# Fitting a minibinder to an LprI-like domain

The surface this binder covers is made of helices and their adjoining loops, with leucine and isoleucine side chains set among polar and charged ones. It belongs to a lysozyme inhibitor LprI-like N-terminal domain-containing protein from Alphaproteobacteria. All structures and binding outcomes here are computed predictions, not measurements.

Target sequence: MIFGKKNTMRMLTGILFAALLPAAAAAQDQESACRDAQTQLELNECSARAYQSADGALNDAYKAAMAVVKDWSSDSQDKLRDAQRLWIAYRDKACEIHVYPQSGSITPLLVNECLLKITRDRTTDLESLAQGLGN

Starting minibinder, 73 residues: MTEEEFVEKVRRIARDMIANGEIKEFTPDPSVYISDPRLRALLREADDVESYLKAIILIWEIMKEEVEKAKRR

This is the structural model for those sequences.
């Protein structure tokens, strides 16, 4: 396993999601095609799609966290919403620096990988929040 | 494989490619490097698309470093 998240839960739940759904098959086909990407254009397109998918997962995690925190206090959702707005502003700036250290054609890949990483990290934080404050 | 182990393997392959005359100057397009069978073998170990893309960026950076070192005395 290279640099990957150790145990992304795949070993614990692999068999549970073997259902043959058309949507799941299409997602697997796109992931497999991206593992074959070699040209700069293919890599840029694949990184953009990976970021779009991560953005969707972030929005789902945010909605789940908002639903959980709403019963914690009268201002809990306002606090999370404010934090999310600040995080979005951070995200929109955080990866711009990658346009400077290289020439041309790899820049979209570098930017999209940066966006993908910070978006997945925030999603993990929101999913942890939605699971509650257990010890 | 840890990131450190991956970097070491890529650096060894890069040095061999330069010593054998396979690479003479740095090319900003990573496709030149990731088509090599030795580097393809390492890339196949990536667990998901994010790891695959990160590995490609590391290969690109290491090639840049090693070509620049080889150009200096």
């Amino acid at each position: 396993m290279i640099f990957g998240k150790k145990n992304t839960m795949r070993m614990l739940t692999g068999i549970l999601f073997a259902a043959l759904l058309p949507a799941a098959a299409a997602a697997q086909d796109q992931e497999s095609a991206c593992r074959d990407a070699q040209t700069q254009l293919e890599l840029n397109e694949c990184s953009a799609r990976a970021y779009q998918s991560a953005d969707g997962a972030l929005n789902d995690a945010y909605k789940a966290a908002m639903a959980v925190v709403k019963d914690w206090s009268s201002d809990s959702q306002d606090k999370l919403r404010d934090a999310q707005r600040l995080w979005i502003a951070y995200r929109d700036k955080a990866c711009e620096i990658h346009v400077y250290p290289q020439s041309g054609s790899i820049t979209p890949l570098l930017v999209n990988e940066c966006l993908l990483k910070i978006t997945r990290d925030r999603t993990t934080d929101l999913e942890s929040l939605a699971q509650g404050l257990g010890n | 494989m840890t990131e450190e182990e991956f970097v070491e393997k890529v650096r060894r392959i890069a040095r061999d490619m330069i010593a054998n005359g396979e690479i003479k100057e740095f090319t900003p397009d990573p496709s030149v490097y990731i088509s090599d069978p030795r580097l393809r073998a390492l890339l196949r170990e990536a667990d998901d698309v994010e790891s695959y893309l990160k590995a490609i960026i590391l290969i690109w950076e290491i090639m840049k470093e090693e070509v620049e070192k080889a150009k200096r005395r």

Each step edits the working design, the best so far, and is compared with it. Edits are carried forward only when they come out ahead.

## Helix 4 and its surroundings

The first step, Y52N in binder helix 4, is predicted to weaken binding. Tyr52 lies against target Arg35 and hydrogen-bonds to the backbone of Arg35 and Ala37. Asparagine probably lacks the reach to do the same, though the variant cannot be placed reliably on the target.

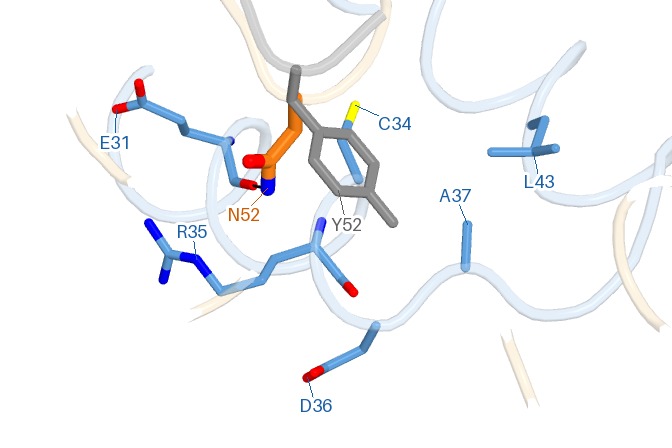
Y52N near target Arg35 and Ala37, with the old side chain in gray, the new one in orange and target residues in blue. Each close-up shows one of several predicted models, with close polar atoms joined by dashes; only those that persist from model to model count as bonds in the text.

F6M, in helix 1, leaves predicted binding about the same. Binder Phe6 rests on target Phe3, whereas methionine finds no lasting partner; elsewhere, binder Lys54 settles against target Glu113. The aromatic contact appears dispensable.

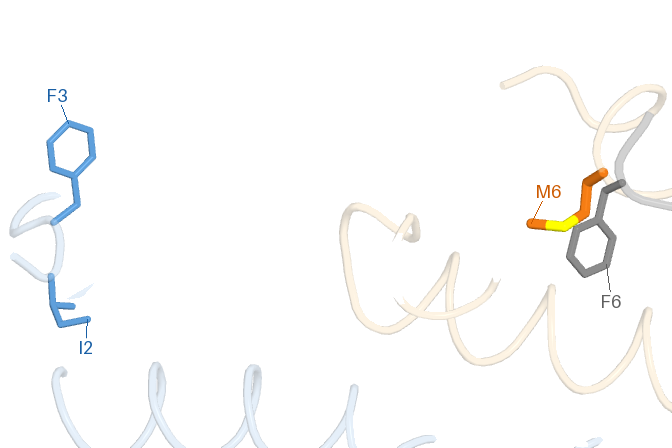
F6M beside target Ile2 and Phe3.

I57S, in helix 4, is expected to reduce affinity. Ile57 covers target Leu109, Leu110 and Glu113, and the variant has no dependable binding mode. A small polar serine would probably leave the leucines poorly covered.

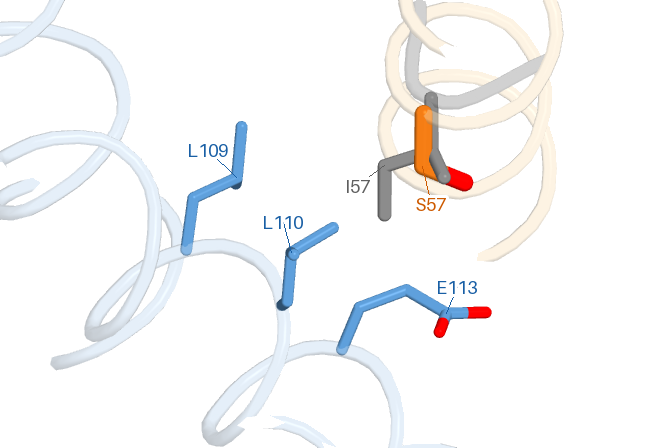
I57S facing target Leu109, Leu110 and Glu113.

With V49M, early in helix 4, the prediction is essentially unchanged. Methionine meets target Glu31 and Cys34 just as valine does, suggesting room for a longer side chain. Nearby contacts rearrange, with binder Ile34 moving from target Gln38 to Leu43, for no net benefit.

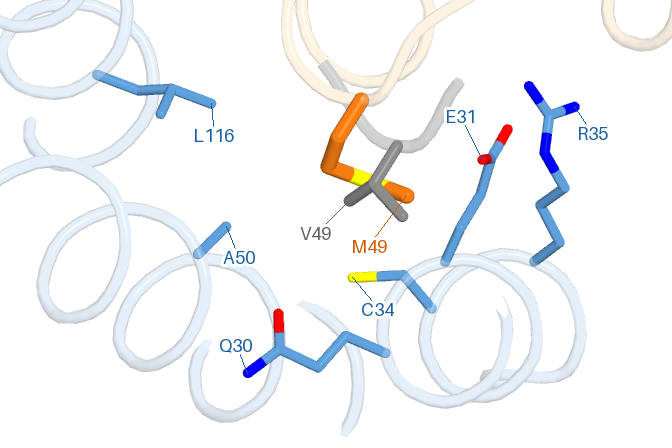
V49M beside target Glu31 and Cys34.

Together, A46E and I57M come out behind in the prediction. Ala46, in a binder loop, makes a backbone hydrogen bond to target Arg35, while Ile57 sits on the target's leucine pair. The variant's placement is uncertain. Methionine may fit less snugly than branched isoleucine, but either edit could be responsible.

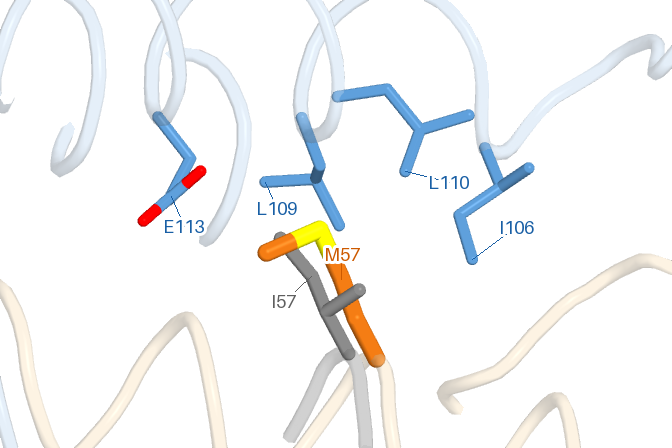
I57M near target Ile106, Leu109, Leu110 and Glu113.

D29T with S51Y is predicted to diminish binding sharply. Binder loop residue Asp29 only grazes target Gln40, and Ser51 in helix 4 hydrogen-bonds to the backbone of target Ile2. A bulky tyrosine might not fit there, but no trustworthy complex emerges and the two effects cannot be separated.

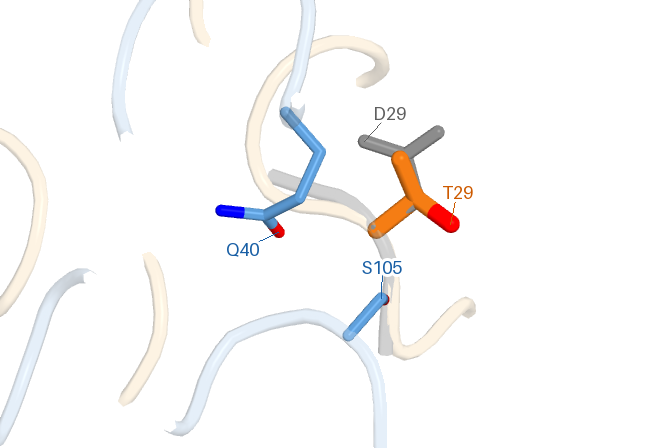
D29T near target Gln40 and Ser105, with the variant laid onto the earlier design's pose.

V49I and K54H, both in helix 4, come out level in the prediction. Isoleucine keeps valine's contacts and adds target Arg35 and Ala50. Histidine hydrogen-bonds to target Glu113, which lysine only brushes. The added contacts bring no evident advantage, so the starting sequence remains the working design.

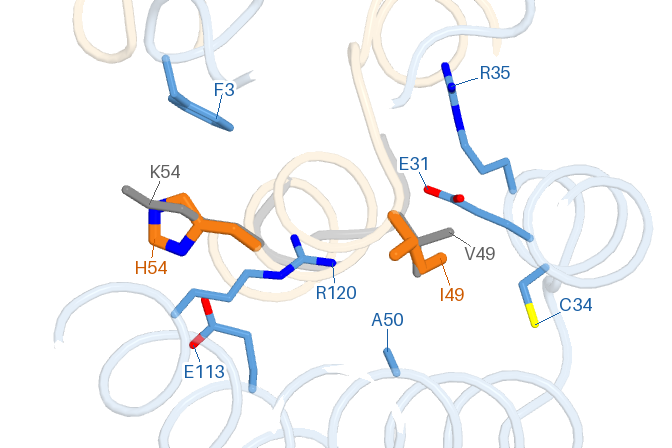
V49I and K54H with target Glu31, Cys34, Arg35, Ala50 and Glu113.

## Around helix 2 and the target's loops

P28S, in the loop before binder helix 2, is predicted to strengthen binding. Proline lightly touches target Gln40 and Ile106; serine does too, and also skims Gly104 and Ser105. Binder Trp60 loses contact with target Gln102. These faint changes do not clearly explain the gain, although a freer loop may settle more easily. Ser28 enters the working design.

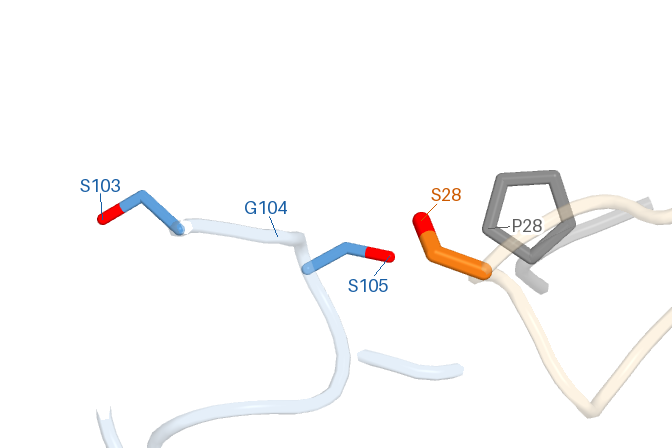
P28S beside target Ser103, Gly104 and Ser105.

A19E with P30A is predicted to boost binding greatly. Position 19, in helix 1, has no stable target contact before or after. In helix 2, Pro30 rests against target Gln40 and Ile106, whereas Ala30 makes a backbone hydrogen bond to Gln40. The binder shifts, giving up the contacts of its Ile34 and Arg40 with target Gln38 and the backbone bond from its Asp47 to target Arg35.

Proline has no amide hydrogen to donate, so replacing it plausibly allows the new bond. Neither edit is tested alone, however, and both are carried forward.

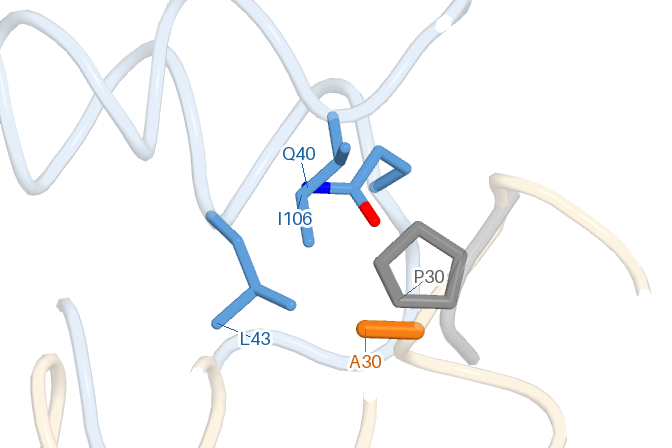
P30A near target Gln40, Leu43 and Ile106.

The pairing of T2S and W60K comes out far behind in the prediction. Binder position 2 has no lasting contact in either form. In helix 4, Lys60 still meets target Ile106, but a slender charged chain is probably a poor substitute for tryptophan's broad ring. Binder Ser28, which in the working design now lies against target Gly104 and bonds to the Ser105 backbone, loses both interactions.

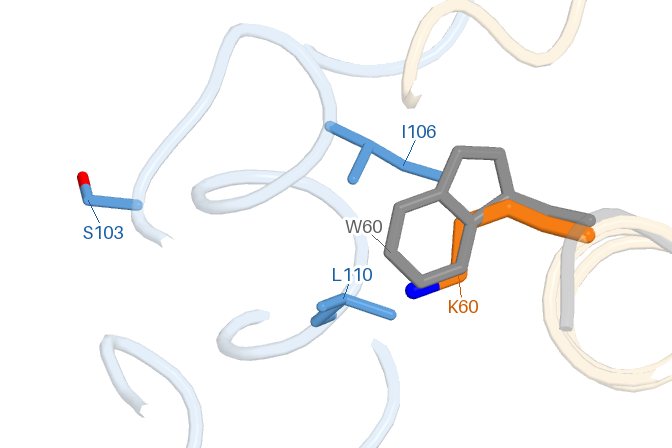
W60K near target Ser103, Ile106 and Leu110.

S31H, in helix 2, is expected to reduce affinity. Serine sits against target Thr39; histidine keeps that contact, reaches Gln38 and hydrogen-bonds to its backbone. The contacts do not account for the loss.

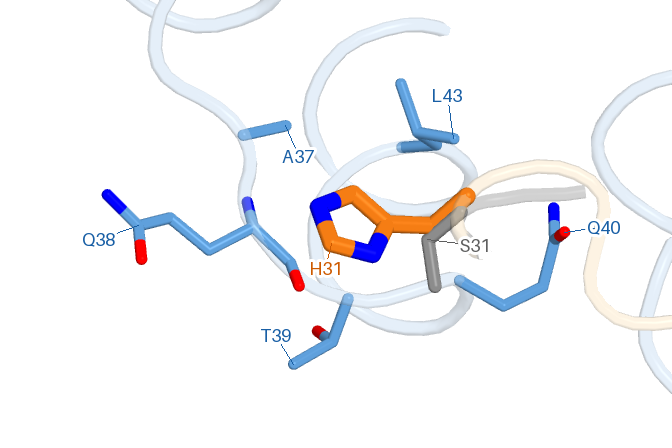
S31H beside target Gln38 and Thr39.

Combining A30G and D47I is predicted to weaken binding. Gly30 retains the backbone bond to target Gln40. Binder loop residue Asp47 barely reaches target Glu31 and Arg35, while isoleucine lies instead against Lys6 and Asn7, near the target's N-terminus. New backbone bonds elsewhere do not compensate. Glycine may loosen helix 2, or isoleucine may suit the loop poorly.

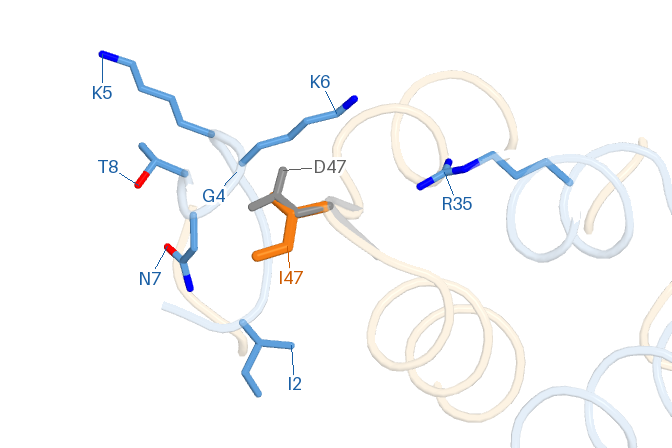
D47I near target Lys6, Asn7 and Arg35.

## Across the helical face and its rim

K54Y makes no appreciable difference to predicted binding and is not kept. Lysine and tyrosine both lie against target Glu113, which suggests that binder position 54 does not need a positive charge.

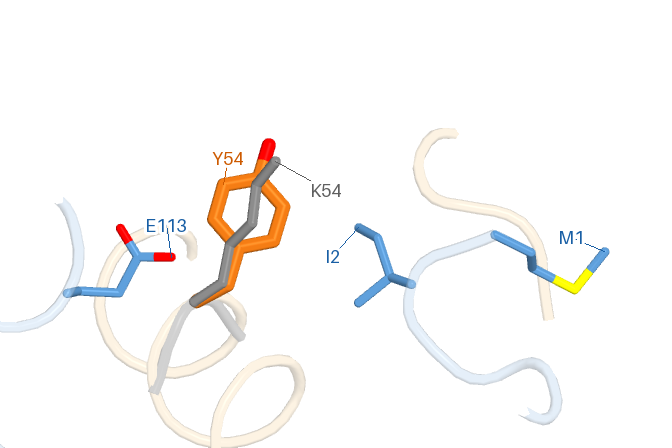
K54Y with target Met1, Ile2 and Glu113.

T2Y with S28Y is expected to reduce affinity severely. Binder Thr2 has no regular partner, but Ser28 fits against target Gly104 and hydrogen-bonds to Ser105, including its backbone. The variant cannot be positioned with confidence. Crowding of this close polar contact by tyrosine is the likelier cause, though it is not isolated.

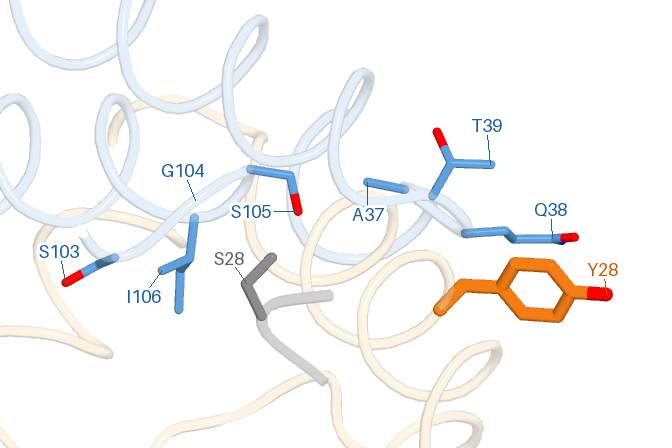
S28Y near target Gly104, Ser105 and Ile106, with the variant superposed on the earlier design's pose.

V49P comes out far behind in the prediction. Proline keeps valine's contacts with target Glu31 and Cys34, yet the binder shifts. Since methionine and isoleucine are tolerated in earlier steps, the cause probably lies in proline's constraint on the backbone of helix 4.

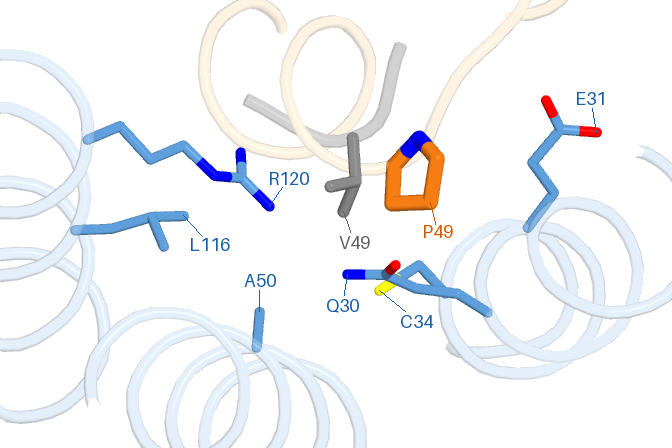
V49P beside target Glu31 and Cys34.

D29E and I57Q together are predicted to diminish binding greatly. Binder Asp29 only skims target Gln40 and Ser105, whereas Ile57 covers target Leu109, Leu110 and Glu113. No reliable arrangement is found for the variant. A polar amide would suit the leucines poorly, but the loop edit may contribute.

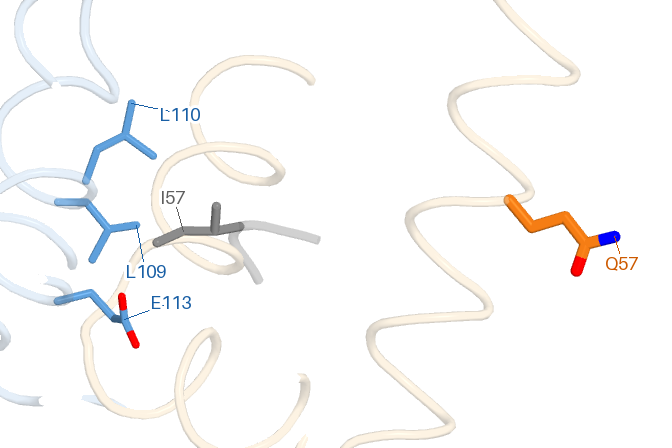
I57Q facing target Leu109, Leu110 and Glu113, with the variant overlaid on the earlier design's pose.

I34V with I57R is predicted to weaken binding markedly. Ile34, in helix 2, rests on target Leu43, and Ile57 on the leucine pair; where their replacements sit is uncertain. Valine may fall short of Leu43, and arginine would bring charge onto a largely nonpolar patch, despite the nearby target Glu113.

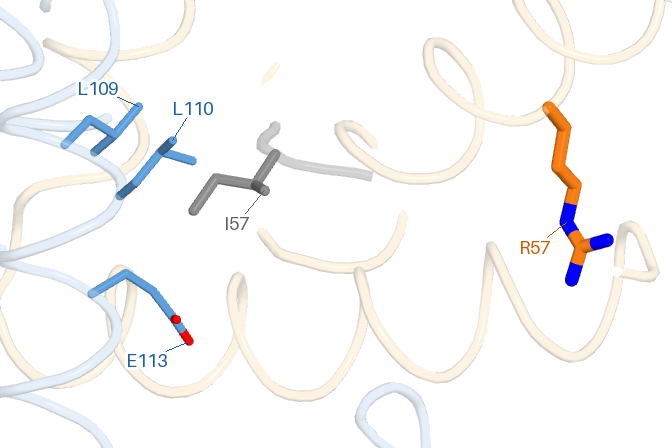
I57R facing target Leu109, Leu110 and Glu113, with the variant set onto the earlier design's pose.

## The interface as a whole

The best design carries A19E, P28S and P30A. It comes out far ahead of the start in the prediction, with a confidently modelled interface.

Final sequence: MTEEEFVEKVRRIARDMIENGEIKEFTSDASVYISDPRLRALLREADDVESYLKAIILIWEIMKEEVEKAKRR

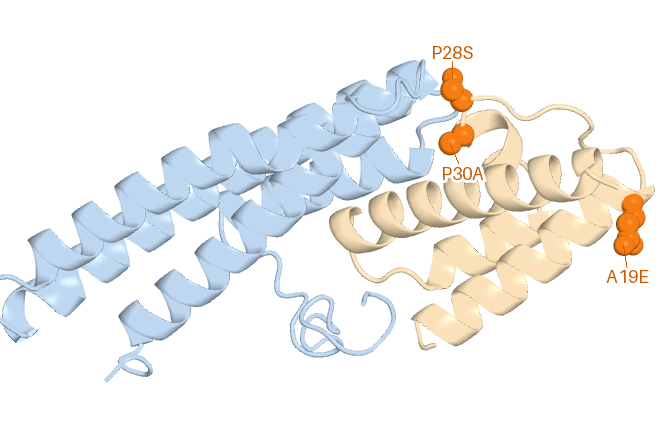
The final complex, with the target in pale blue, the binder in pale orange and side chains that differ from the start as orange spheres.

The predictions favor a binder with a nonpolar face on helix 4. Its Leu53 and Ile57 cover the patch around target Leu109, its Trp60 lies on target Ile106, and its Tyr52 lies along target Cys34 and Arg35. Every variant replacing binder Ile57, Trp60 or Tyr52 falls behind, though only I57S and Y52N are tested alone. Binder Ile34 adds contact with target Leu43, and binder Asp48 forms a salt bridge with target Arg120 whose value is untested.

Opposite the target's loops, the predictions favor small binder residues able to hydrogen-bond: serine at 28 for target Ser105, and alanine at 30 with its backbone available to target Gln40. Binder position 49 accepts valine, isoleucine or methionine, and 54 is also permissive. The changes to avoid are polar or charged replacements on the nonpolar face, proline at 49, histidine at 31 and probably bulk at 28. Extra contacts alone are no assurance of stronger predicted binding.